Target: competence protein from Caldibacillus debilis (the sequence may be a single domain).

Target sequence: MDYAVSKDVTKDNGYHIRTKTYDIKPWAFEKNFSVVFDEDGIFLVEKKPIRLIEEACIIYGSSLSGRRTAVIEQFDYPFKTPIPISPEKYIFAYPSASITSPECEWFFANNILHIANNTNAYGSVVTFRNGTKITSATPPHLLKKQLERTALCMIMLVMNNRMEYQRLFSKLFEIAQ

Starting minibinder: MKKIELKAFFYHSKSGDVLIILETENGGPDVFAEKVKPGSNEQVVKVIENVIKELREEGYSDEAIKELEKIKKEFEK

Backbone model:
């Protein structure tokens, strides 16, 4: 039997991906809906996850196809390609699976602090910048690999526009300790 | 005693998706987005029991636990 109780989930078809966006999951109860986890709350949006990504690319001055092609050519990531929605605003998203999978989630690398094994169920616990924890059925090694690929995209694209590659690389080495 | 509130509980039987949203006084929501065998009430009960166990181990107030126990009973019928 289906079950639903909610006190505080906002329907907002005007939601746009922004620097505070954490995670987008497909919403199983209604066709063409997403549930969006954001620093400010949880939003139910009448758009498929990929449509939210596509619209975000347009809002930030590009297209999904253009962003995807650039990543493939520069990094050779043709499958589950990370999407640099806005290098200027540091908005970088990655899919958990094939973008055609009905179970594909989107994670916003710019807001992730940590990915760990979920000890109570199969999958991962993802900790975001504000301490929010969101579980996922995707195994942690897959989410971590996608995060690493996306982090490389962030470093290389931001470096080309702003700072010496050597200086940023040294700073990342210090942070990793 | 630390306070926690149950904000939402969703279960979609065809997909096996369970979504449990909790809000703490000190942070943003804690979200349990779990996958069970489609239509398996037994697995939904186990998800709820694991969340309740975690809340008790962390010393959270009983309000969210009582709501989760009530929901658990619906799947035990």
């Amino acid at each position: 039997m289906d079950y639903a109780v909610s006190k505080d989930v906002t329907k907002d078809n005007g939601y746009h991906i922004r620097t505070k966006t954490y995670d987008i999951k497909p919403w199983a109860f209604e066709k063409n809906f997403s549930v969006v986890f954001d620093e400010d709350g949880i939003f139910l949006v009448e758009k498929k996850p990929i449509r939210l990504i596509e619209e975000a690319c347009i809002i930030y001055g590009s297209s999904l196809s253009g962003r995807r092609t650039a990543v493939i050519e520069q990094f050779d990531y043709p499958f589950k390609t990370p999407i640099p929605i806005s290098p200027e605003k540091y908005i970088f998203a990655y899919p958990s699976a094939s973008i055609t999978s009905p179970e594909c989630e989107w994670f916003f690398a710019n807001n992730i602090l940590h990915i760990a094994n979920n000890t109570n169920a199969y999958g991962s616990v993802v900790t975001f910048r504000n301490g929010t924890k969101i579980t996922s059925a995707t195994p942690p090694h897959l989410l971590k690999k996608q995060l690493e690929r996306t982090a490389l995209c962030m470093i290389m694209l931001v470096m080309n526009n702003r700072m010496e590659y050597q200086r940023l690389f040294s700073k990342l080495f210090e942070i990793a300790q | 005693m630390k306070k926690i509130e149950l904000k939402a509980f969703f279960y979609h039987s065809k997909s096996g998706d369970v979504l449990i949203i909790l809000e703490t006084e000190n942070g943003g929501p804690d979200v349990f987005a779990e996958k069970v065998k489609p239509g398996s009430n037994e697995q939904v009960v186990k998800v709820i029991e694991n969340v309740i166990k975690e809340l008790r181990e962390e010393g959270y107030s009983d309000e969210a636990i009582k709501e989760l126990e009530k929901i658990k009973k619906e799947f035990e019928k």

All structures and binding effects here are computed, and none of these binders has been made or assayed.

## Step 1: Glu34

The first mutation takes binder glutamate 34 to aspartate. In the starting design, which is the initial template, this third-strand residue hydrogen-bonds to target Asn118 and Thr135. The mutation is predicted to impair binding and is discarded. No reliable pose emerges, though the shorter side chain may fall short of its partners.

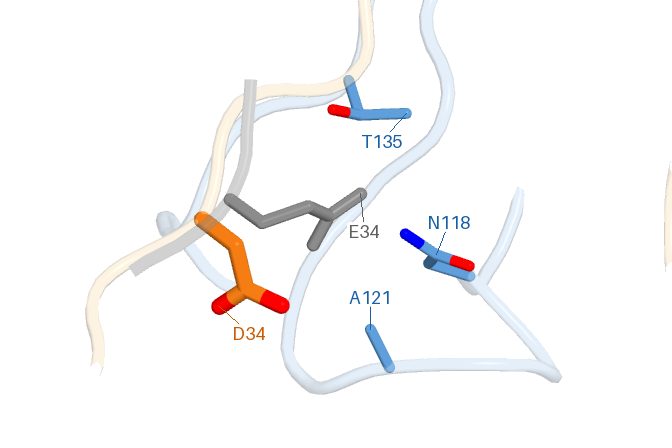
Glutamate 34 to aspartate near target Asn118, Ala121 and Thr135, with the old side chain gray, the new one orange and target residues blue. Each close-up shows one of several predicted models, with close polar atoms joined by dashes; the text counts only contacts that most of the models share.

## Step 2: Phe10, Ile21 and Glu34

Three binder mutations are combined: phenylalanine 10 to tryptophan, isoleucine 21 to arginine and glutamate 34 to arginine. Phe10, in the first strand, rests against target Ala4, Ser6, Val9, Trp27 and Phe29. Ile21, in the second, meets target Ile42, and Glu34 bonds as above.

Together they are predicted to impair binding, so the template stands. The placement of this variant is uncertain. Added bulk, charge at a hydrophobic contact or charge reversal could each be responsible.

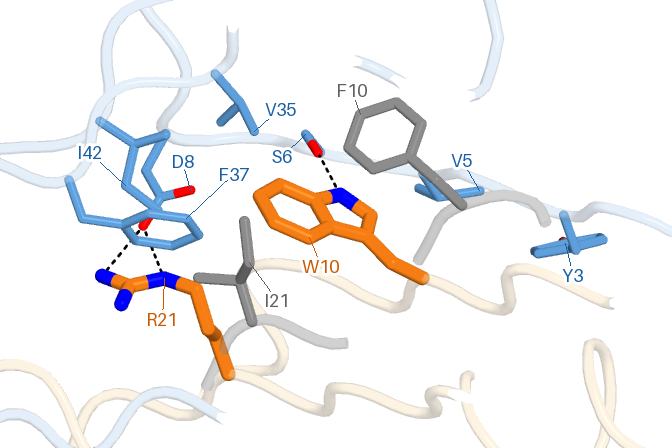
Phenylalanine 10 to tryptophan and isoleucine 21 to arginine, with target residues including Val5, Ser6, Phe37 and Ile42.

## Step 3: Val31

Binder valine 31 is mutated to threonine. The valine sits against target Phe37 and Ile134, while its backbone pairs with target Lys133 and Thr135. This is predicted to impair binding severely and is rejected. The model finds no dependable binding mode. Since threonine nearly matches valine in shape, the likely cost is a hydroxyl group in a hydrophobic site.

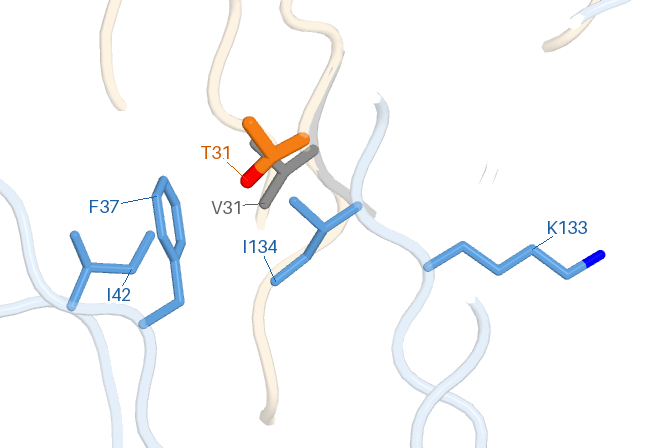
Valine 31 to threonine among target Phe37, Ile42, Lys133 and Ile134.

## Step 4: Pro29

This step changes binder proline 29 to leucine. The third-strand proline only grazes target Ile42, Thr132 and Lys133. The mutation is predicted to improve binding greatly, and the variant becomes the template.

Leu29 lies against target Ile42 and Thr132, and its backbone hydrogen-bonds to Thr132 and Lys133. Binder Lys7 also gains contact with target Asp8. Proline lacks an amide hydrogen and fits poorly into regular strand pairing, so replacing it probably lets the two chains pair further.

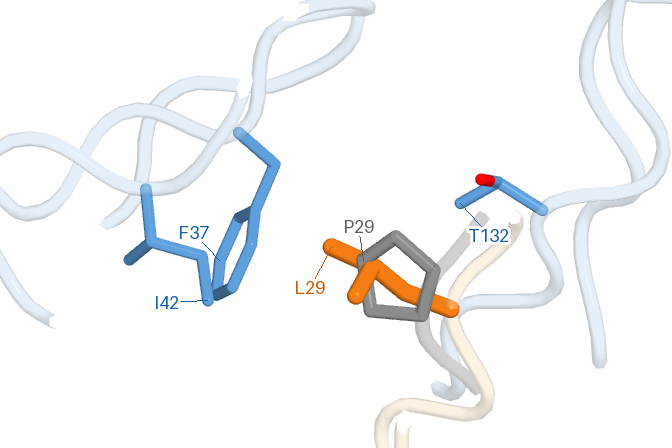
Proline 29 to leucine beside target Phe37, Ile42 and Thr132.

## Step 5: Gly28

Next, binder glycine 28, in marginal contact with target Asn130 and Thr132, is mutated to alanine. Binding is predicted to improve, and Ala28 joins the template. It nestles against target Asn130 and Gly131. The methyl group may fill a small gap and restrain a flexible end of the strand.

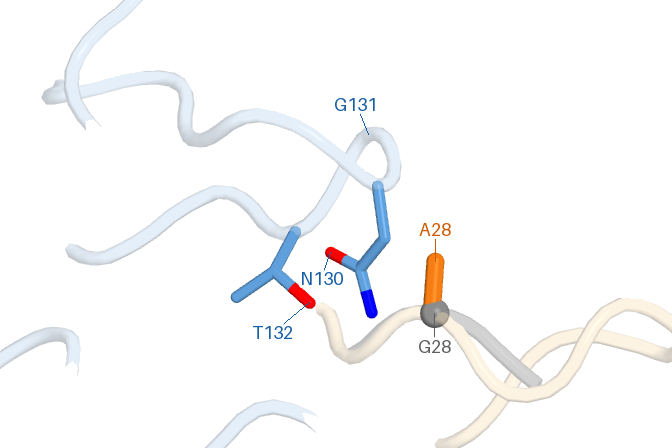
Glycine 28 to alanine beside target Asn130, Gly131 and Thr132.

## Step 6: His12, Leu29 and Asp30

The binder mutations are histidine 12 to serine, leucine 29 to arginine and aspartate 30 to phenylalanine. His12 contacts target Ala28 and Phe29. Leu29 meets target Ile42 and makes the backbone bonds described above, while Asp30 hardly reaches target Lys133. The combination is predicted to improve binding, and all three are carried forward.

Ser12 retains contact with target Phe29, and Phe30 lies along target Lys133. Arg29 keeps the backbone bonds, rests on target Gly41 and Ile42, forms a salt bridge with target Asp8 and hydrogen-bonds to the backbone of target Asp38 and Glu39.

Elsewhere, binder Asp17 and Leu19 gain contact with target Phe29, while binder Leu19 and Ile21 leave target Phe37. Binder Lys7 loses a salt bridge to target Asp8, and binder Glu23 comes close to that like charge. Better packing or the new polar bonds could underlie the gain, but this step cannot separate them.

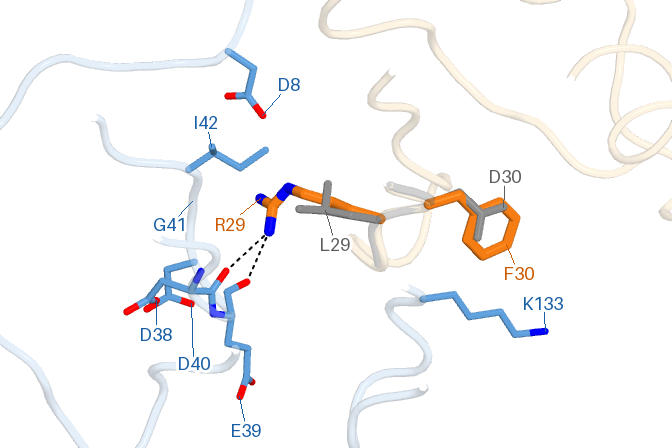
Leucine 29 to arginine and aspartate 30 to phenylalanine, with target Asp8, Asp38, Glu39, Ile42 and Lys133.

## Step 7: Phe75

In the second helix, binder phenylalanine 75, which leans on target Tyr3, is mutated to arginine. Predicted binding is essentially unchanged, and the template is kept. Arg75 only brushes Tyr3, and binder Ala8 and Ser13 lose contact with target Ser6 and Met1, respectively. The aromatic contact at this helix end appears dispensable.

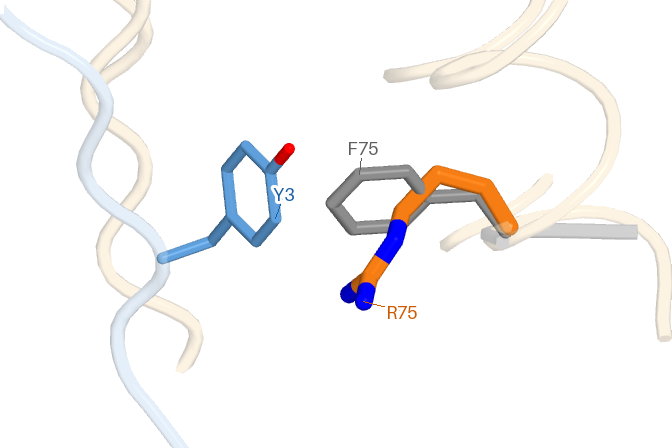
Phenylalanine 75 to arginine beside target Tyr3.

## Step 8: Phe9

Binder phenylalanine 9 is changed to leucine. Its ring meets target Tyr3, and its backbone pairs with target Val5. The mutation is predicted to leave binding about the same and is not adopted. Leu9 preserves both interactions, suggesting that an aliphatic side chain can replace the ring.

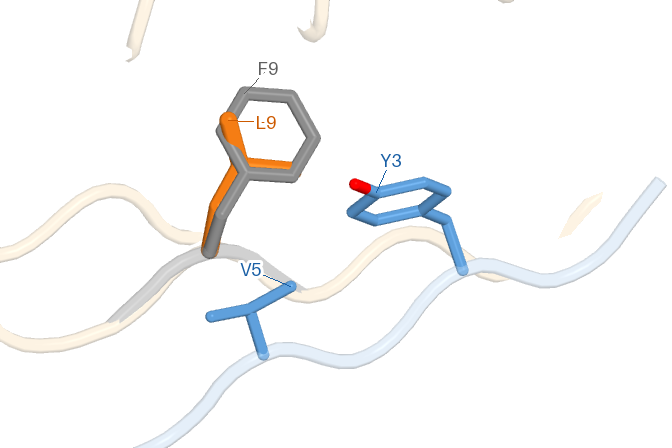
Phenylalanine 9 to leucine with target Tyr3 and Val5.

## Step 9: Ala8, Ala28 and Phe75

This step combines binder alanine 8 to valine, alanine 28 to glutamate and phenylalanine 75 to valine. Ala8 touches target Ser6, Ala28 touches target Asn130 and Gly131, and Phe75 touches target Tyr3. The set is predicted to impair binding sharply and is dropped.

Val8 merely skims target Val5 and Val9, Glu28 keeps only target Gly131, and Val75 has no lasting target contact. Binder Ser13 leaves target Met1, although binder Phe10 reaches it and binder Tyr11 pairs with the backbone of target Asp2. Because position 75 tolerates arginine, crowding at 8 or 28 is a plausible cause, but no mutation is isolated.

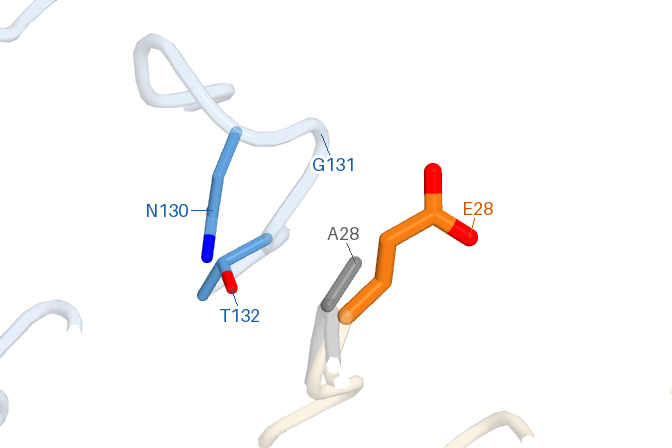
Alanine 28 to glutamate near target Asn130, Gly131 and Thr132.

## Step 10: Leu19

Binder leucine 19 is mutated to lysine. This second-strand residue now rests on target Trp27 and Phe29. The change is predicted to impair binding, and leucine stays. Lys19 touches the same rings, while binder Ala33 loses target Lys25. The penalty may come from partly burying a charge in an aromatic patch.

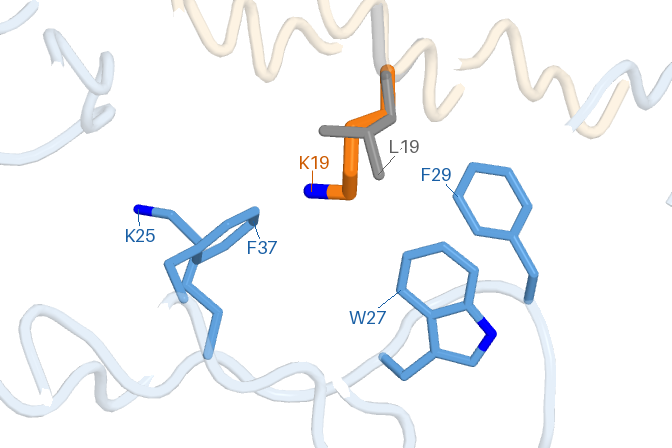
Leucine 19 to lysine with target Lys25, Trp27, Phe29 and Phe37.

## Step 11: Val31

Here the mutation is binder valine 31 to phenylalanine, at the position that meets target Phe37 and Ile134 and pairs with target Lys133 and Thr135. Binding is predicted to be strongly impaired, so valine remains.

Phe31 keeps those contacts and reaches target Lys25. However, binder Ala33 loses that lysine, binder Arg29 loses its bond to target Asp38, and contacts shift around target Met1 and Asp2. The ring probably displaces its neighbors. With step 3, this suggests a site sensitive to both size and polarity.

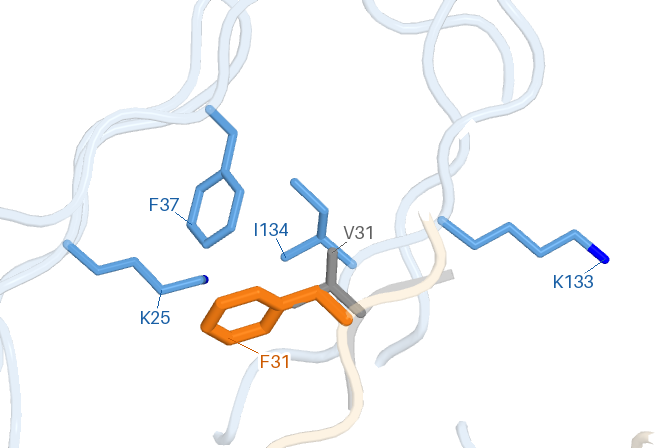
Valine 31 to phenylalanine among target Lys25, Phe37, Lys133 and Ile134.

## Step 12: Glu34

Binder glutamate 34 to aspartate is tried on the current template, where the glutamate hydrogen-bonds only to target Thr135. Little change in binding is predicted, and Glu34 is retained.

Asp34 loses the bond and just brushes target Ala121. Binder Val31 gains a backbone bond to target Thr135, and binder Ala33 leaves target Lys25. The contrast with step 1 suggests that a better-anchored third strand depends less on this side chain.

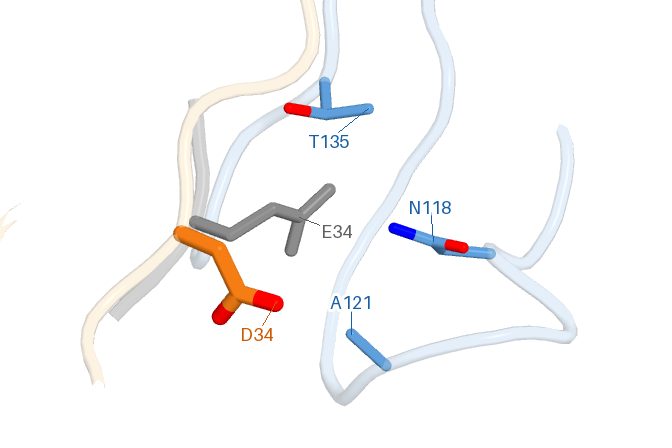
Glutamate 34 to aspartate near target Asn118, Ala121 and Thr135.

## Step 13: Glu54

In the first helix, binder glutamate 54, which hydrogen-bonds to target Asn120, is mutated to glycine. The predicted effect on binding is negligible, and the template stands. Gly54 makes no persistent target contact. The lost bond probably contributes little, as water can replace a polar partner at the edge of an interface.

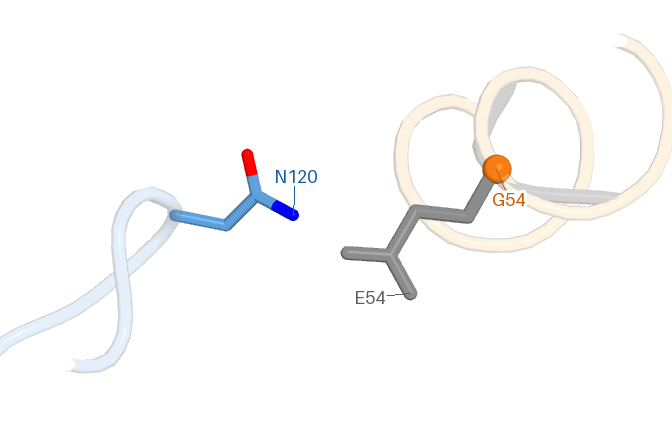
Glutamate 54 to glycine near target Asn120.

## Step 14: Arg29

The next mutation returns binder arginine 29 to leucine. Besides its backbone bonds and packing on target Gly41 and Ile42, the arginine engages target Asp8, Asp38 and Glu39. Binding is predicted to stay about level, and Arg29 is kept.

Leu29 retains the Ile42 contact and backbone bonds. Binder Lys7 regains its salt bridge to target Asp8, and binder Ile21 returns to target Phe37, while binder Glu5, Ala8 and Glu54 lose contacts. What leucine and arginine share thus seems to matter most, and the gain in step 6 more likely involves Ser12, Phe30 or both.

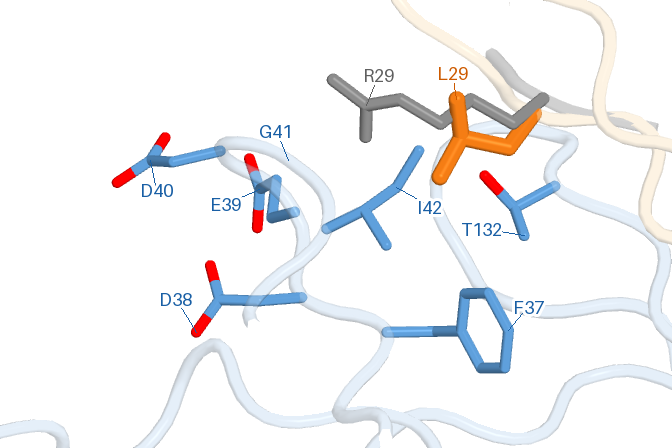
Arginine 29 to leucine with target Phe37, Asp38, Glu39, Ile42 and Thr132.

## Step 15: Glu74

Binder glutamate 74, in the second helix and scarcely touching target Tyr3, is mutated to threonine. No appreciable change in binding is predicted, and the mutation is not kept. Thr74 only grazes target Met1 and Tyr3, consistent with a peripheral position.

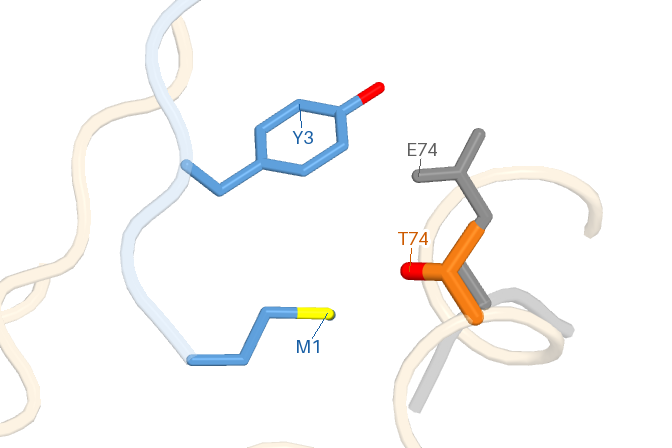
Glutamate 74 to threonine near target Met1 and Tyr3.

## Final design and target preferences

The best design is the template from step 6, carrying Ser12, Ala28, Arg29 and Phe30. It has a confidently modelled interface and is predicted to bind far better than the start.

Final sequence: MKKIELKAFFYSSKSGDVLIILETENGARFVFAEKVKPGSNEQVVKVIENVIKELREEGYSDEAIKELEKIKKEFEK

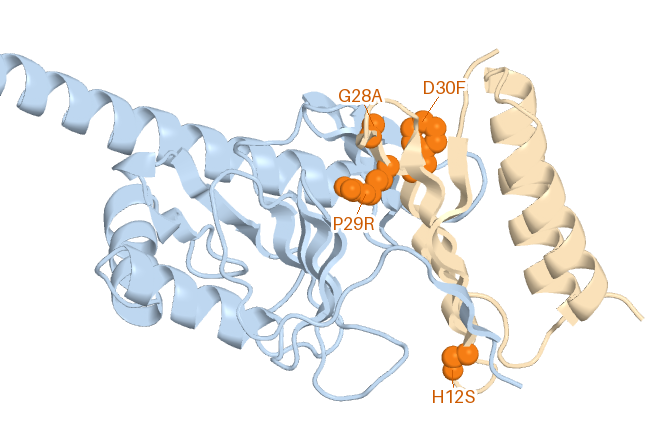
The final complex, with the target pale blue, the binder pale orange and side chains that differ from the start as orange spheres.

The predictions favor backbone pairing along two target segments: binder residues 7, 9 and 11 with target Lys7, Val5 and Tyr3, and binder residues 29 to 33 with target Thr132 to Thr135. Binder position 29 is best filled by a residue that can pair its backbone and reach target Ile42, such as leucine or arginine. Position 31 favors the compact, nonpolar valine against target Phe37 and Ile134, position 19 favors leucine against target Trp27 and Phe29, and position 28 favors alanine over glycine. Binder Phe10, Ser12, Ile21 and Phe30 belong to the favored design, but their individual contributions are unresolved.

Binder positions 9, 54, 74 and 75 tolerate the single mutations tried, as does 34 in the improved template. The predictions argue against proline at 29, a hydroxyl or bulky ring at 31, and lysine at 19.